# Questions at the Rim of a Cupin: Editing a Nanobody Against a *Chitinophaga* Protein

Target, a cupin domain-containing protein from *Chitinophaga*: MKGTNVMQIAGNEKVKSCPILKTKRFDATLLIMQQGHQIPPHTSSANAMILILEGRIAFMLNEEVTILETGDVFSFGANEIHALQALETARFILIK

Starting nanobody, the first baseline: QVQLVESGGGLVQAGGSLRLSCAASGSILRVDSFGWYRQAPGKQREVVATSFRGGDVWYADSVKGRFTISRDNDKNTVDLQMNNLKPEDTADYYCRARVRDYSGRHTPYWGQGTQVTVSS

This is the structural model for those sequences.
Amino acid sequence: MKGTNVMQIAGNEKVKSCPILKTKRFDATLLIMQQGHQIPPHTSSANAMILILEGRIAFMLNEEVTILETGDVFSFGANEIHALQALETARFILIK
Amino acid sequence: QVQLVESGGGLVQAGGSLRLSCAASGSILRVDSFGWYRQAPGKQREVVATSFRGGDVWYADSVKGRFTISRDNDKNTVDLQMNNLKPEDTADYYCRARVRDYSGRHTPYWGQGTQVTVSS
Repeated sequence: MKGTNVMQIAGNEKVKSCPILKTKRFDATLLIMQQGHQIPPHTSSANAMILILEGRIAFMLNEEVTILETGDVFSFGANEIHALQALETARFILIK
Repeated sequence: QVQLVESGGGLVQAGGSLRLSCAASGSILRVDSFGWYRQAPGKQREVVATSFRGGDVWYADSVKGRFTISRDNDKNTVDLQMNNLKPEDTADYYCRARVRDYSGRHTPYWGQGTQVTVSS
């Protein structure tokens, strides 16, 4: 069984979504967001967790904005409104 | 005790500009973040912009490129420069500060609001 190095995946898109793993219990997706780009307010279909691998993200959850940095883990519920803005070009794993 | 006082609201024509100001006073060790929020009639209050200690800023997509938040840590003030205003920007605007006090508590405070009306 061979792992994937998500730091080696290239992304020049404003926001790139790259499926990494799909299992019966969860999916893992890499997101690459270029500095200054956003994911607008929305809800997730399931409870979710993110892990910041690189860069800095301003994360809005239920109208509260916090800064997430490399190494931060952050979770949110399926019906919670959230938005993201890359303060620096960022990579993070989304598990849901 | 901490008080936030907003100023600068008013009536402006579409395409115009306004600058809102908010001053925080009272027992303040530091302000960790300032935010501007707005509430239009019949809608929920929404965050417009947030200025973090250290210089990072966040903007709602609907105002990005038109609004600029700035803060003065010496005066404990935050301003919102609003350019190219549109009728949909009409709302009550509220200043919010997340304040660290001398006991080490982090407490959010709100101003009473200032009305902005943008006419077509």

Where does the nanobody sit? Mostly on strands of the target, around Gly36 to Ile39, Arg56 to Met60, Glu63 to Ile67 and Ala83 to Leu87. This surface mixes greasy residues (Ala58, Met60, Val65, Ile67) with charged ones: Arg56 is positive, Glu63 and Glu64 negative.

What does the nanobody bring to it? In CDR2, Phe52 and Trp58 cover the greasy patch, and Asp56 forms a salt bridge with target Arg56. In CDR3, Arg96 pairs with target Glu64. From the framework, Tyr37 and Val47 hold target Glu63, and Lys64 reaches the backbone of target Gly36. Numbers simply count along each chain, so they are not a standard antibody scheme.

How firm is all this? Structures and outcomes alike are computed; no measured affinity stands behind them. Each variant is compared with the baseline, the best design so far.

## Aspartate 56 to tryptophan

Binder Asp56 forms a salt bridge with target Arg56 and rests against Leu87. Is aspartate 56 to tryptophan worth making? Probably not; binding is predicted to fall, and the baseline stays. The model does not place this variant reliably, so its new contacts can't be read. A likely reason is that tryptophan has no negative charge to offer the arginine.

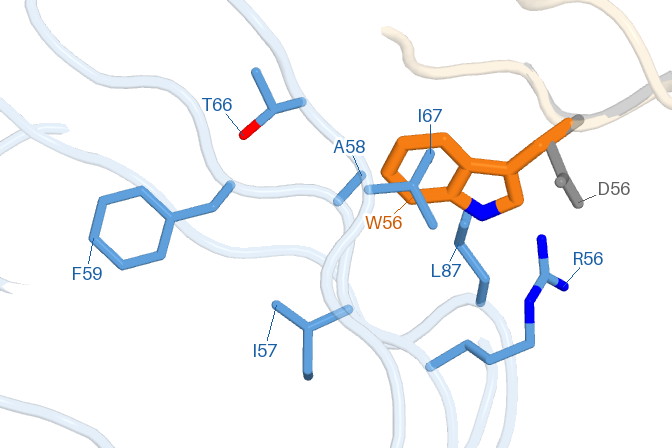
Aspartate 56 to tryptophan, laid onto the earlier design's pose, near target Arg56, Thr66, Ile67 and Leu87; the old side chain is gray, the new one orange and the target's residues blue. The close-ups each come from a single predicted structure, whose polar contacts are dashed; only those that persist from model to model count as bonds in the text.

## Aspartate 56 to glutamate, with tryptophan 58 to tyrosine

Asp56 holds target Arg56, while binder Trp58 lies over target Ala58, Met60, Val65 and Gln85. Does changing both weaken the interaction between binder and target? Yes, the model expects it to weaken, and the baseline is kept. The pose is again unreliable. Both edits are conservative, one keeping the charge and the other an aromatic ring, so perhaps size matters here, but the pair can't show which edit does the harm.

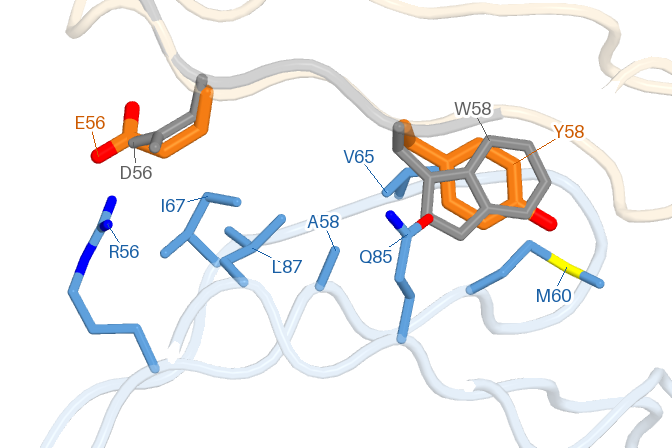
Tryptophan 58 to tyrosine and aspartate 56 to glutamate, laid onto the earlier design's pose, near target Arg56, Ala58, Met60, Val65 and Leu87.

## Arginine 96 to methionine

Arg96, in CDR3, forms a salt bridge with target Glu64. How does arginine 96 to methionine alter the interaction? It is predicted to be diminished, so the baseline is unchanged. No dependable contacts can be listed for Met96. The plain inference is charge: methionine is long but uncharged, and cannot pair with a glutamate.

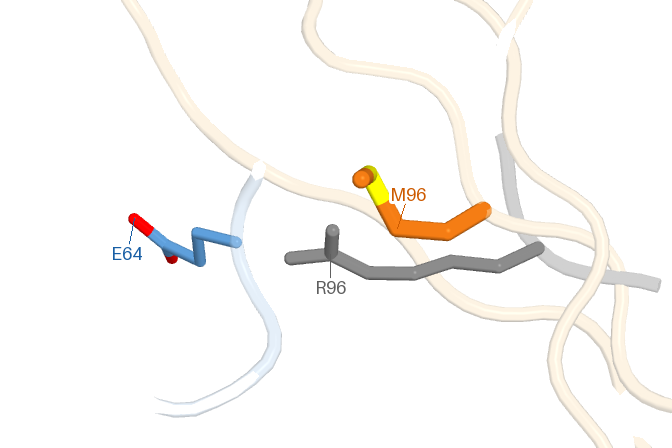
Arginine 96 to methionine, near target Glu64.

## Aspartate 56 to threonine, with tryptophan 58 to lysine

The same two CDR2 positions change again: Asp56, partner of target Arg56, and Trp58, the cover over target Ala58, Met60, Val65 and Gln85. Gain, loss or neutral? A predicted loss, and the baseline stands. The new side chains have no trustworthy placement. Threonine gives up the negative charge, and lysine swaps a broad ring for a charged chain over a greasy patch; either could contribute, and the variant does not separate them.

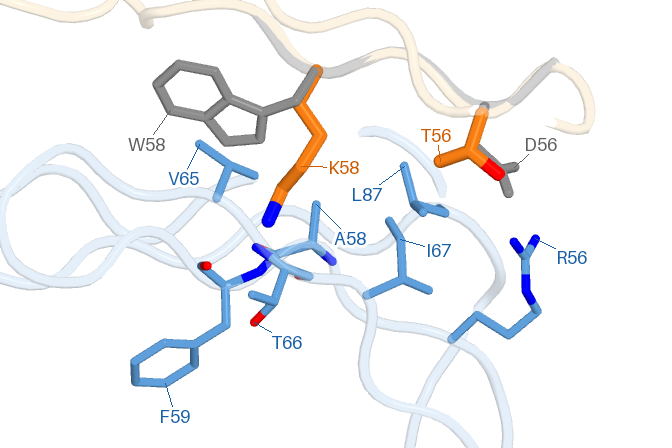
Tryptophan 58 to lysine and aspartate 56 to threonine, laid onto the earlier design's pose, near target Arg56, Ala58, Val65, Ile67 and Leu87.

## Aspartate 56 to glutamate, with arginine 98 to lysine

Asp56 makes its salt bridge with target Arg56; Arg98, in CDR3, only grazes target Glu64. Could the two edits together boost the binder's hold on the target? No, they likely reduce binding, and the baseline remains. The modelled pose is too uncertain to read contacts from. Both edits preserve charge, so lost charge is not an obvious explanation, and the blame can't be assigned from this pair.

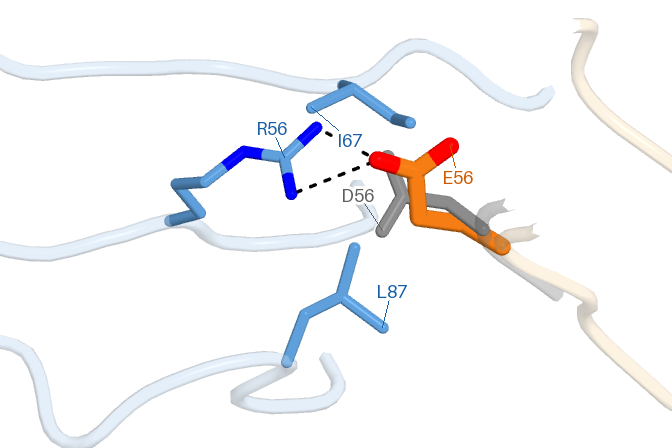
Aspartate 56 to glutamate, near target Arg56, Ile67 and Leu87.

## Tryptophan 58 to serine

Trp58 changes alone this time, from its place over target Ala58, Met60, Val65 and Gln85. Is the edit to serine a good idea? Probably not; weaker binding is predicted, and the baseline holds. Ser58 gets no reliable pose. Serine is small and polar, so it probably leaves much of the greasy patch uncovered.

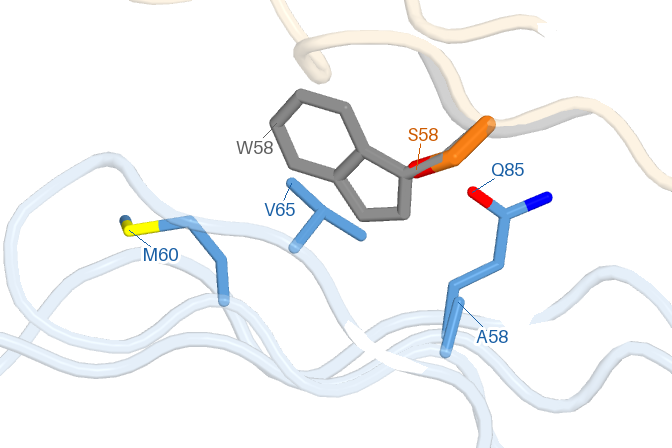
Tryptophan 58 to serine, laid onto the earlier design's pose, near target Ala58, Met60, Val65 and Gln85.

## Valine 31 to isoleucine

Val31, in CDR1, has no steady contact with the target. Does making it isoleucine weaken the interaction? No, the interaction is predicted to tighten, and this variant becomes the baseline. Ile31 still touches nothing steadily. Elsewhere, Trp58 now also meets target Ala83, while Phe52 lets go of Thr66. Any benefit would have to be indirect; the contacts don't explain it.

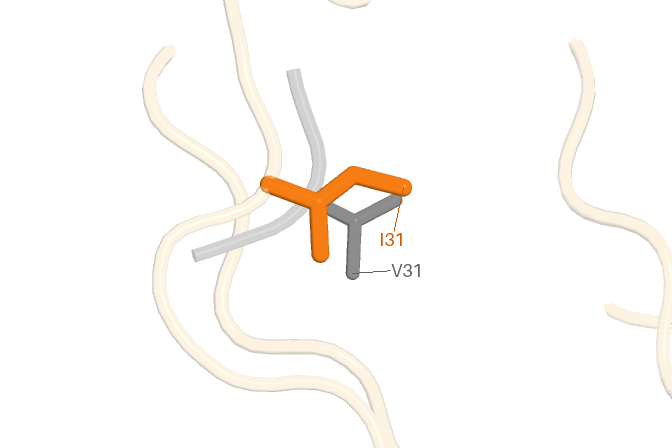
Valine 31 to isoleucine, with no target residue close enough to be drawn.

## Phenylalanine 52 to tyrosine, with arginine 98 to serine

In the present baseline, Phe52 rests on target Val65 and Ile67, and Arg98 forms a salt bridge with target Glu64. How does changing both alter the interaction? It is predicted to be greatly diminished, so the baseline is kept. The pose is not dependable. Tyrosine adds a polar group against greasy residues and serine removes a positive charge; both are plausible costs, but they arrive together.

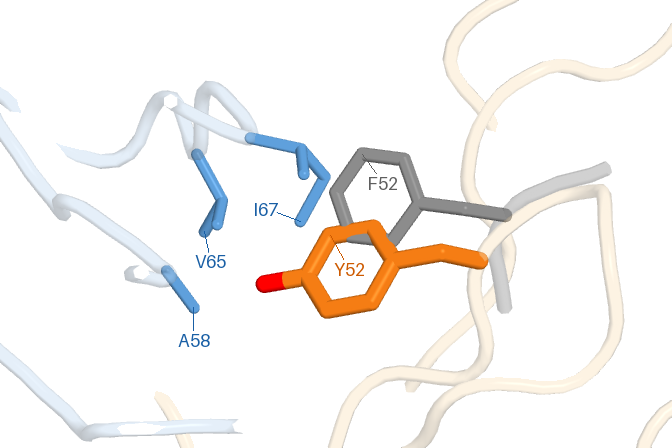
Phenylalanine 52 to tyrosine, near target Ala58, Val65 and Ile67.

## Aspartate 56 to glutamate

Now this edit stands alone. Asp56 still pairs with target Arg56 and rests against Leu87. Is glutamate a gain, a loss or neutral? A loss, and a large one by prediction; the baseline stays. No reliable contacts appear for Glu56. Since the negative charge is kept, the extra length of glutamate is the likely problem.

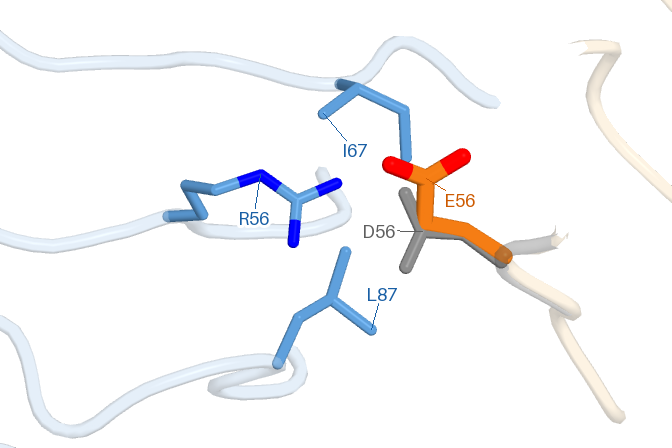
Aspartate 56 to glutamate, laid onto the earlier design's pose, near target Arg56, Ile67 and Leu87.

## Isoleucine 28 to phenylalanine, with tyrosine 59 to threonine

Ile28, in CDR1, has no steady target contact, and Tyr59, in CDR2, only brushes target Gln85. Could this pair boost binding? Yes, it likely does, and the variant becomes the baseline. Phe28 still makes no steady contact and Thr59 still only brushes Gln85, but neighboring Thr50 now rests against target Val65. Smaller threonine may let CDR2 settle differently, though neither edit can be credited separately.

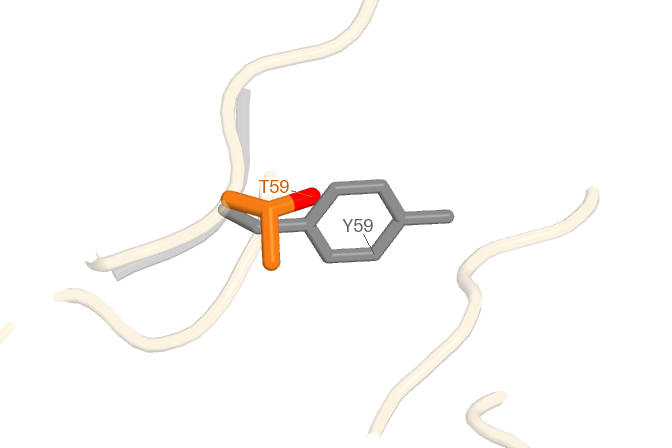
Tyrosine 59 to threonine, with no target residue close enough to be drawn.

## Phenylalanine 52 to alanine, with arginine 96 to aspartate

Phe52 covers target Val65 and Ile67; Arg96 pairs with target Glu64. Are these edits worth making? Probably not; a large drop in binding is predicted, and the baseline stands. The pose can't be trusted for contacts. Alanine offers far less surface, and aspartate sets a negative charge near a negative glutamate. Both probably hurt, in unknown shares.

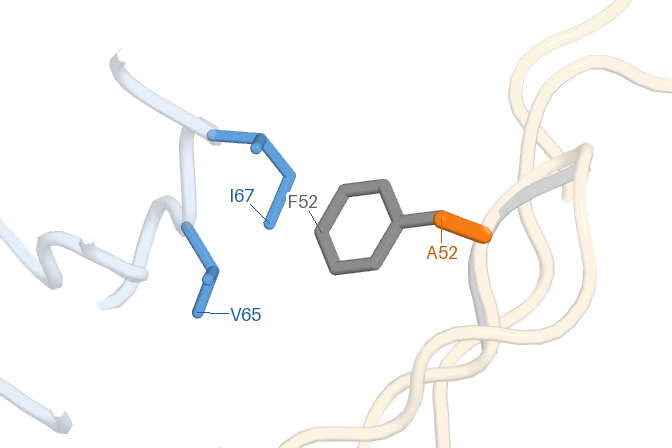
Phenylalanine 52 to alanine, laid onto the earlier design's pose, near target Val65 and Ile67.

## Tryptophan 58 to tyrosine

Trp58 now spans target Ala58, Met60, Val65, Ala83, Leu84 and Gln85. Does tyrosine alone weaken the interaction? Yes, it is predicted to weaken, and the baseline remains. Tyr58 keeps Ala58, Met60, Val65 and Gln85 but drops Ala83 and Leu84. Nearby, Arg45 gains a salt bridge with target Glu63, while Val47 loses its backbone hydrogen bond to that residue and Thr50 leaves Val65. Tyrosine's smaller ring system probably covers less.

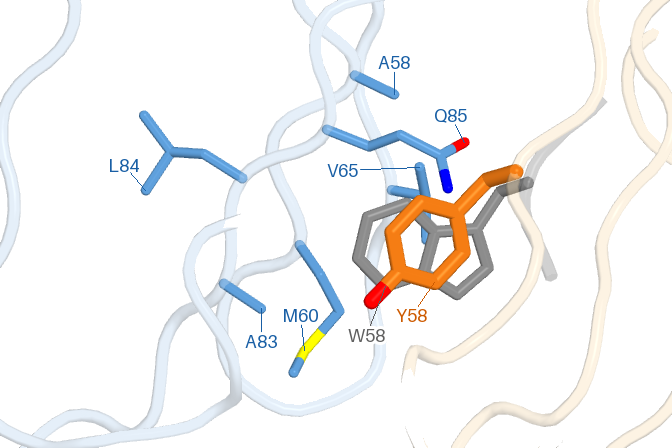
Tryptophan 58 to tyrosine, near target Ala58, Met60, Val65, Ala83, Leu84 and Gln85.

## Aspartate 56 to asparagine

Asp56 again, still bridged to target Arg56 and resting against Leu87. How does asparagine alter the interaction? It is predicted to be strongly diminished, leaving the baseline as it was. Asn56 has no reliable placement. Asparagine nearly matches aspartate in size but is neutral, so the missing charge is the likely cause.

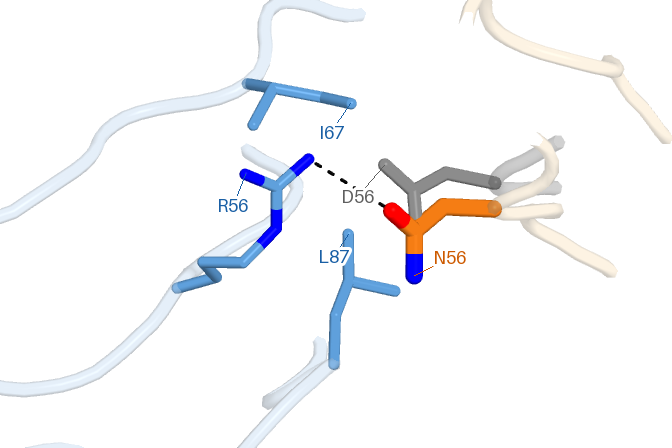
Aspartate 56 to asparagine, near target Arg56, Ile67 and Leu87.

## Serine 33 to glutamine

Ser33, in CDR1, makes no steady contact with the target. Is glutamine here a gain, a loss or neutral? A predicted gain, and the variant becomes the baseline. The Gln33 side chain now hydrogen-bonds to the backbone of target Val65, and Asp56 also meets Ile67, although Arg98 loses its salt bridge with Glu64. Glutamine's longer polar side chain probably reaches what serine could not.

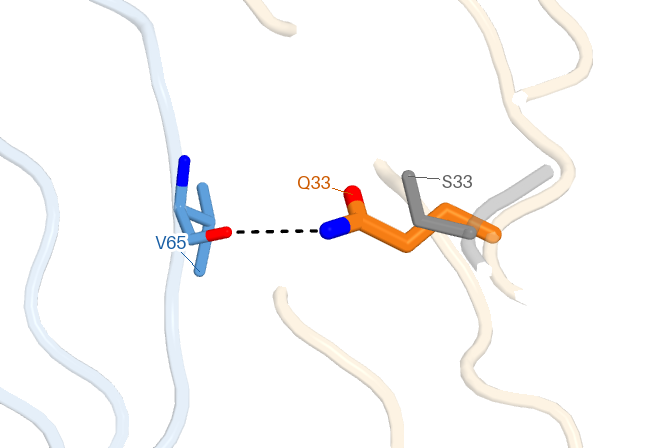
Serine 33 to glutamine, near target Val65.

## Tryptophan 58 to tyrosine, with histidine 106 to glutamate

Trp58 covers the same six target residues as before, and His106, in CDR3, has no steady target contact. Could this pair boost binding? Yes, it likely does, and it becomes the baseline. Tyr58 again keeps Ala58, Met60, Val65 and Gln85 without Ala83 or Leu84; Glu106 touches nothing steadily, and Asp56 loses Ile67. The contacts don't explain the gain. Tyrosine alone was predicted to hurt before Gln33 was present, so either the new background or Glu106 may matter.

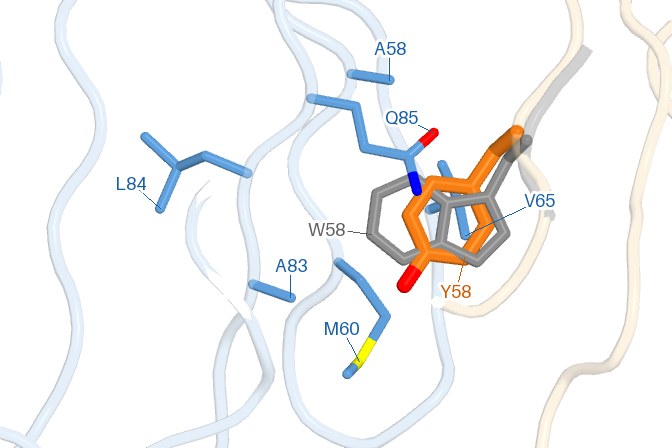
Tryptophan 58 to tyrosine, near target Ala58, Met60, Val65, Ala83, Leu84 and Gln85.

## Aspartate 101 to tyrosine

Asp101, in CDR3, has no steady target contact. Is tyrosine worth trying for tighter binding? Not on this evidence; no real change is predicted, and the baseline is kept. Tyr101 finds no steady contact either, which fits a position that faces away from the interface's main work.

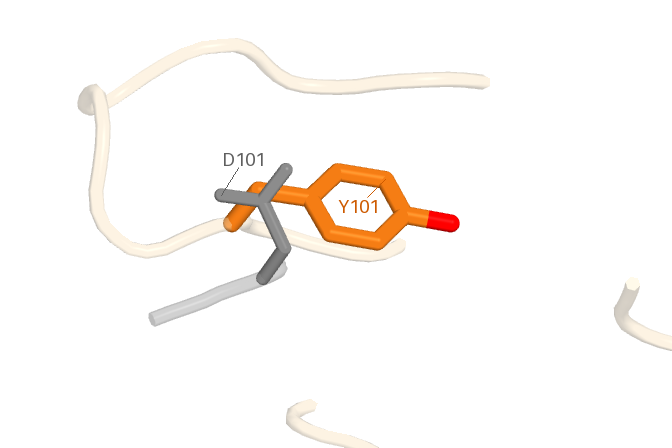
Aspartate 101 to tyrosine, with no target residue close enough to be drawn.

## Arginine 98 to lysine, with arginine 105 to glutamate

Arg98 only grazes target Glu64, and Arg105, also in CDR3, has no steady target contact. Does changing both weaken the interaction? No, it is predicted to be essentially unaffected, and the baseline stays. Lys98 does form a salt bridge with Glu64, while Glu105 touches nothing steadily. Perhaps the new bridge adds little because Arg96 already serves that glutamate.

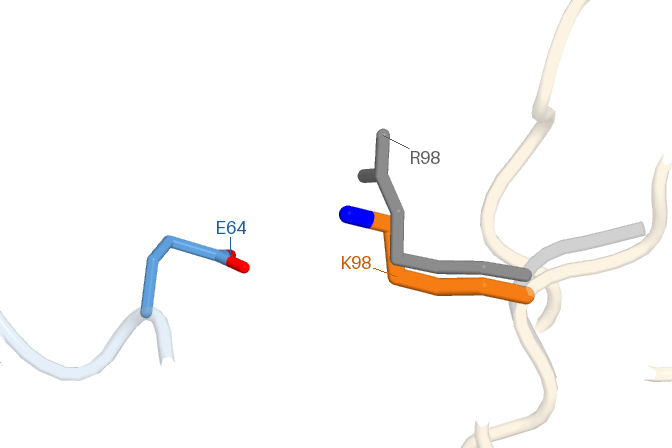
Arginine 98 to lysine, near target Glu64.

## The design that stands at the end

Which design is best overall? The one carrying phenylalanine 28, isoleucine 31, glutamine 33, tyrosine 58, threonine 59 and glutamate 106. It is predicted to bind far better than the start, with moderate confidence in its interface.

Final nanobody: QVQLVESGGGLVQAGGSLRLSCAASGSFLRIDQFGWYRQAPGKQREVVATSFRGGDVYTADSVKGRFTISRDNDKNTVDLQMNNLKPEDTADYYCRARVRDYSGRETPYWGQGTQVTVSS

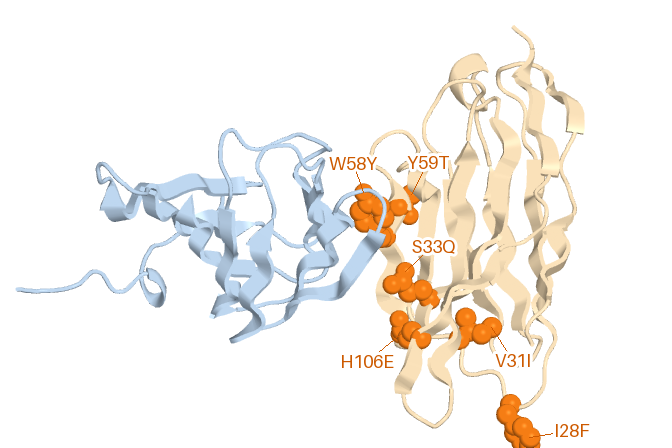
The whole final complex, with the target pale blue, the binder pale orange and the side chains that differ from the start shown as orange spheres.

## What does this target want from a binder?

At binder position 56, the predictions favor aspartate, short and negative, facing target Arg56. Glutamate and asparagine each fail alone, which suggests that both size and charge count; tryptophan fares no better.

At 58, they favor a broad aromatic over Ala58, Met60, Val65 and Gln85. Serine is best avoided. The choice between tryptophan and tyrosine seems to depend on the rest of the design.

At 96, a positive side chain suits target Glu64, since uncharged methionine is predicted to weaken binding. At 52, keeping phenylalanine against Val65 and Ile67 looks prudent, although its replacements were tried only alongside other edits.

At 33, a polar side chain long enough to reach the backbone of Val65 is favored. Position 98 tolerates lysine in the final background, and an added salt bridge there brings no predicted gain.

Edits away from the contact surface can still shift the prediction, as isoleucine 31 does, but these contacts offer no rule for choosing them.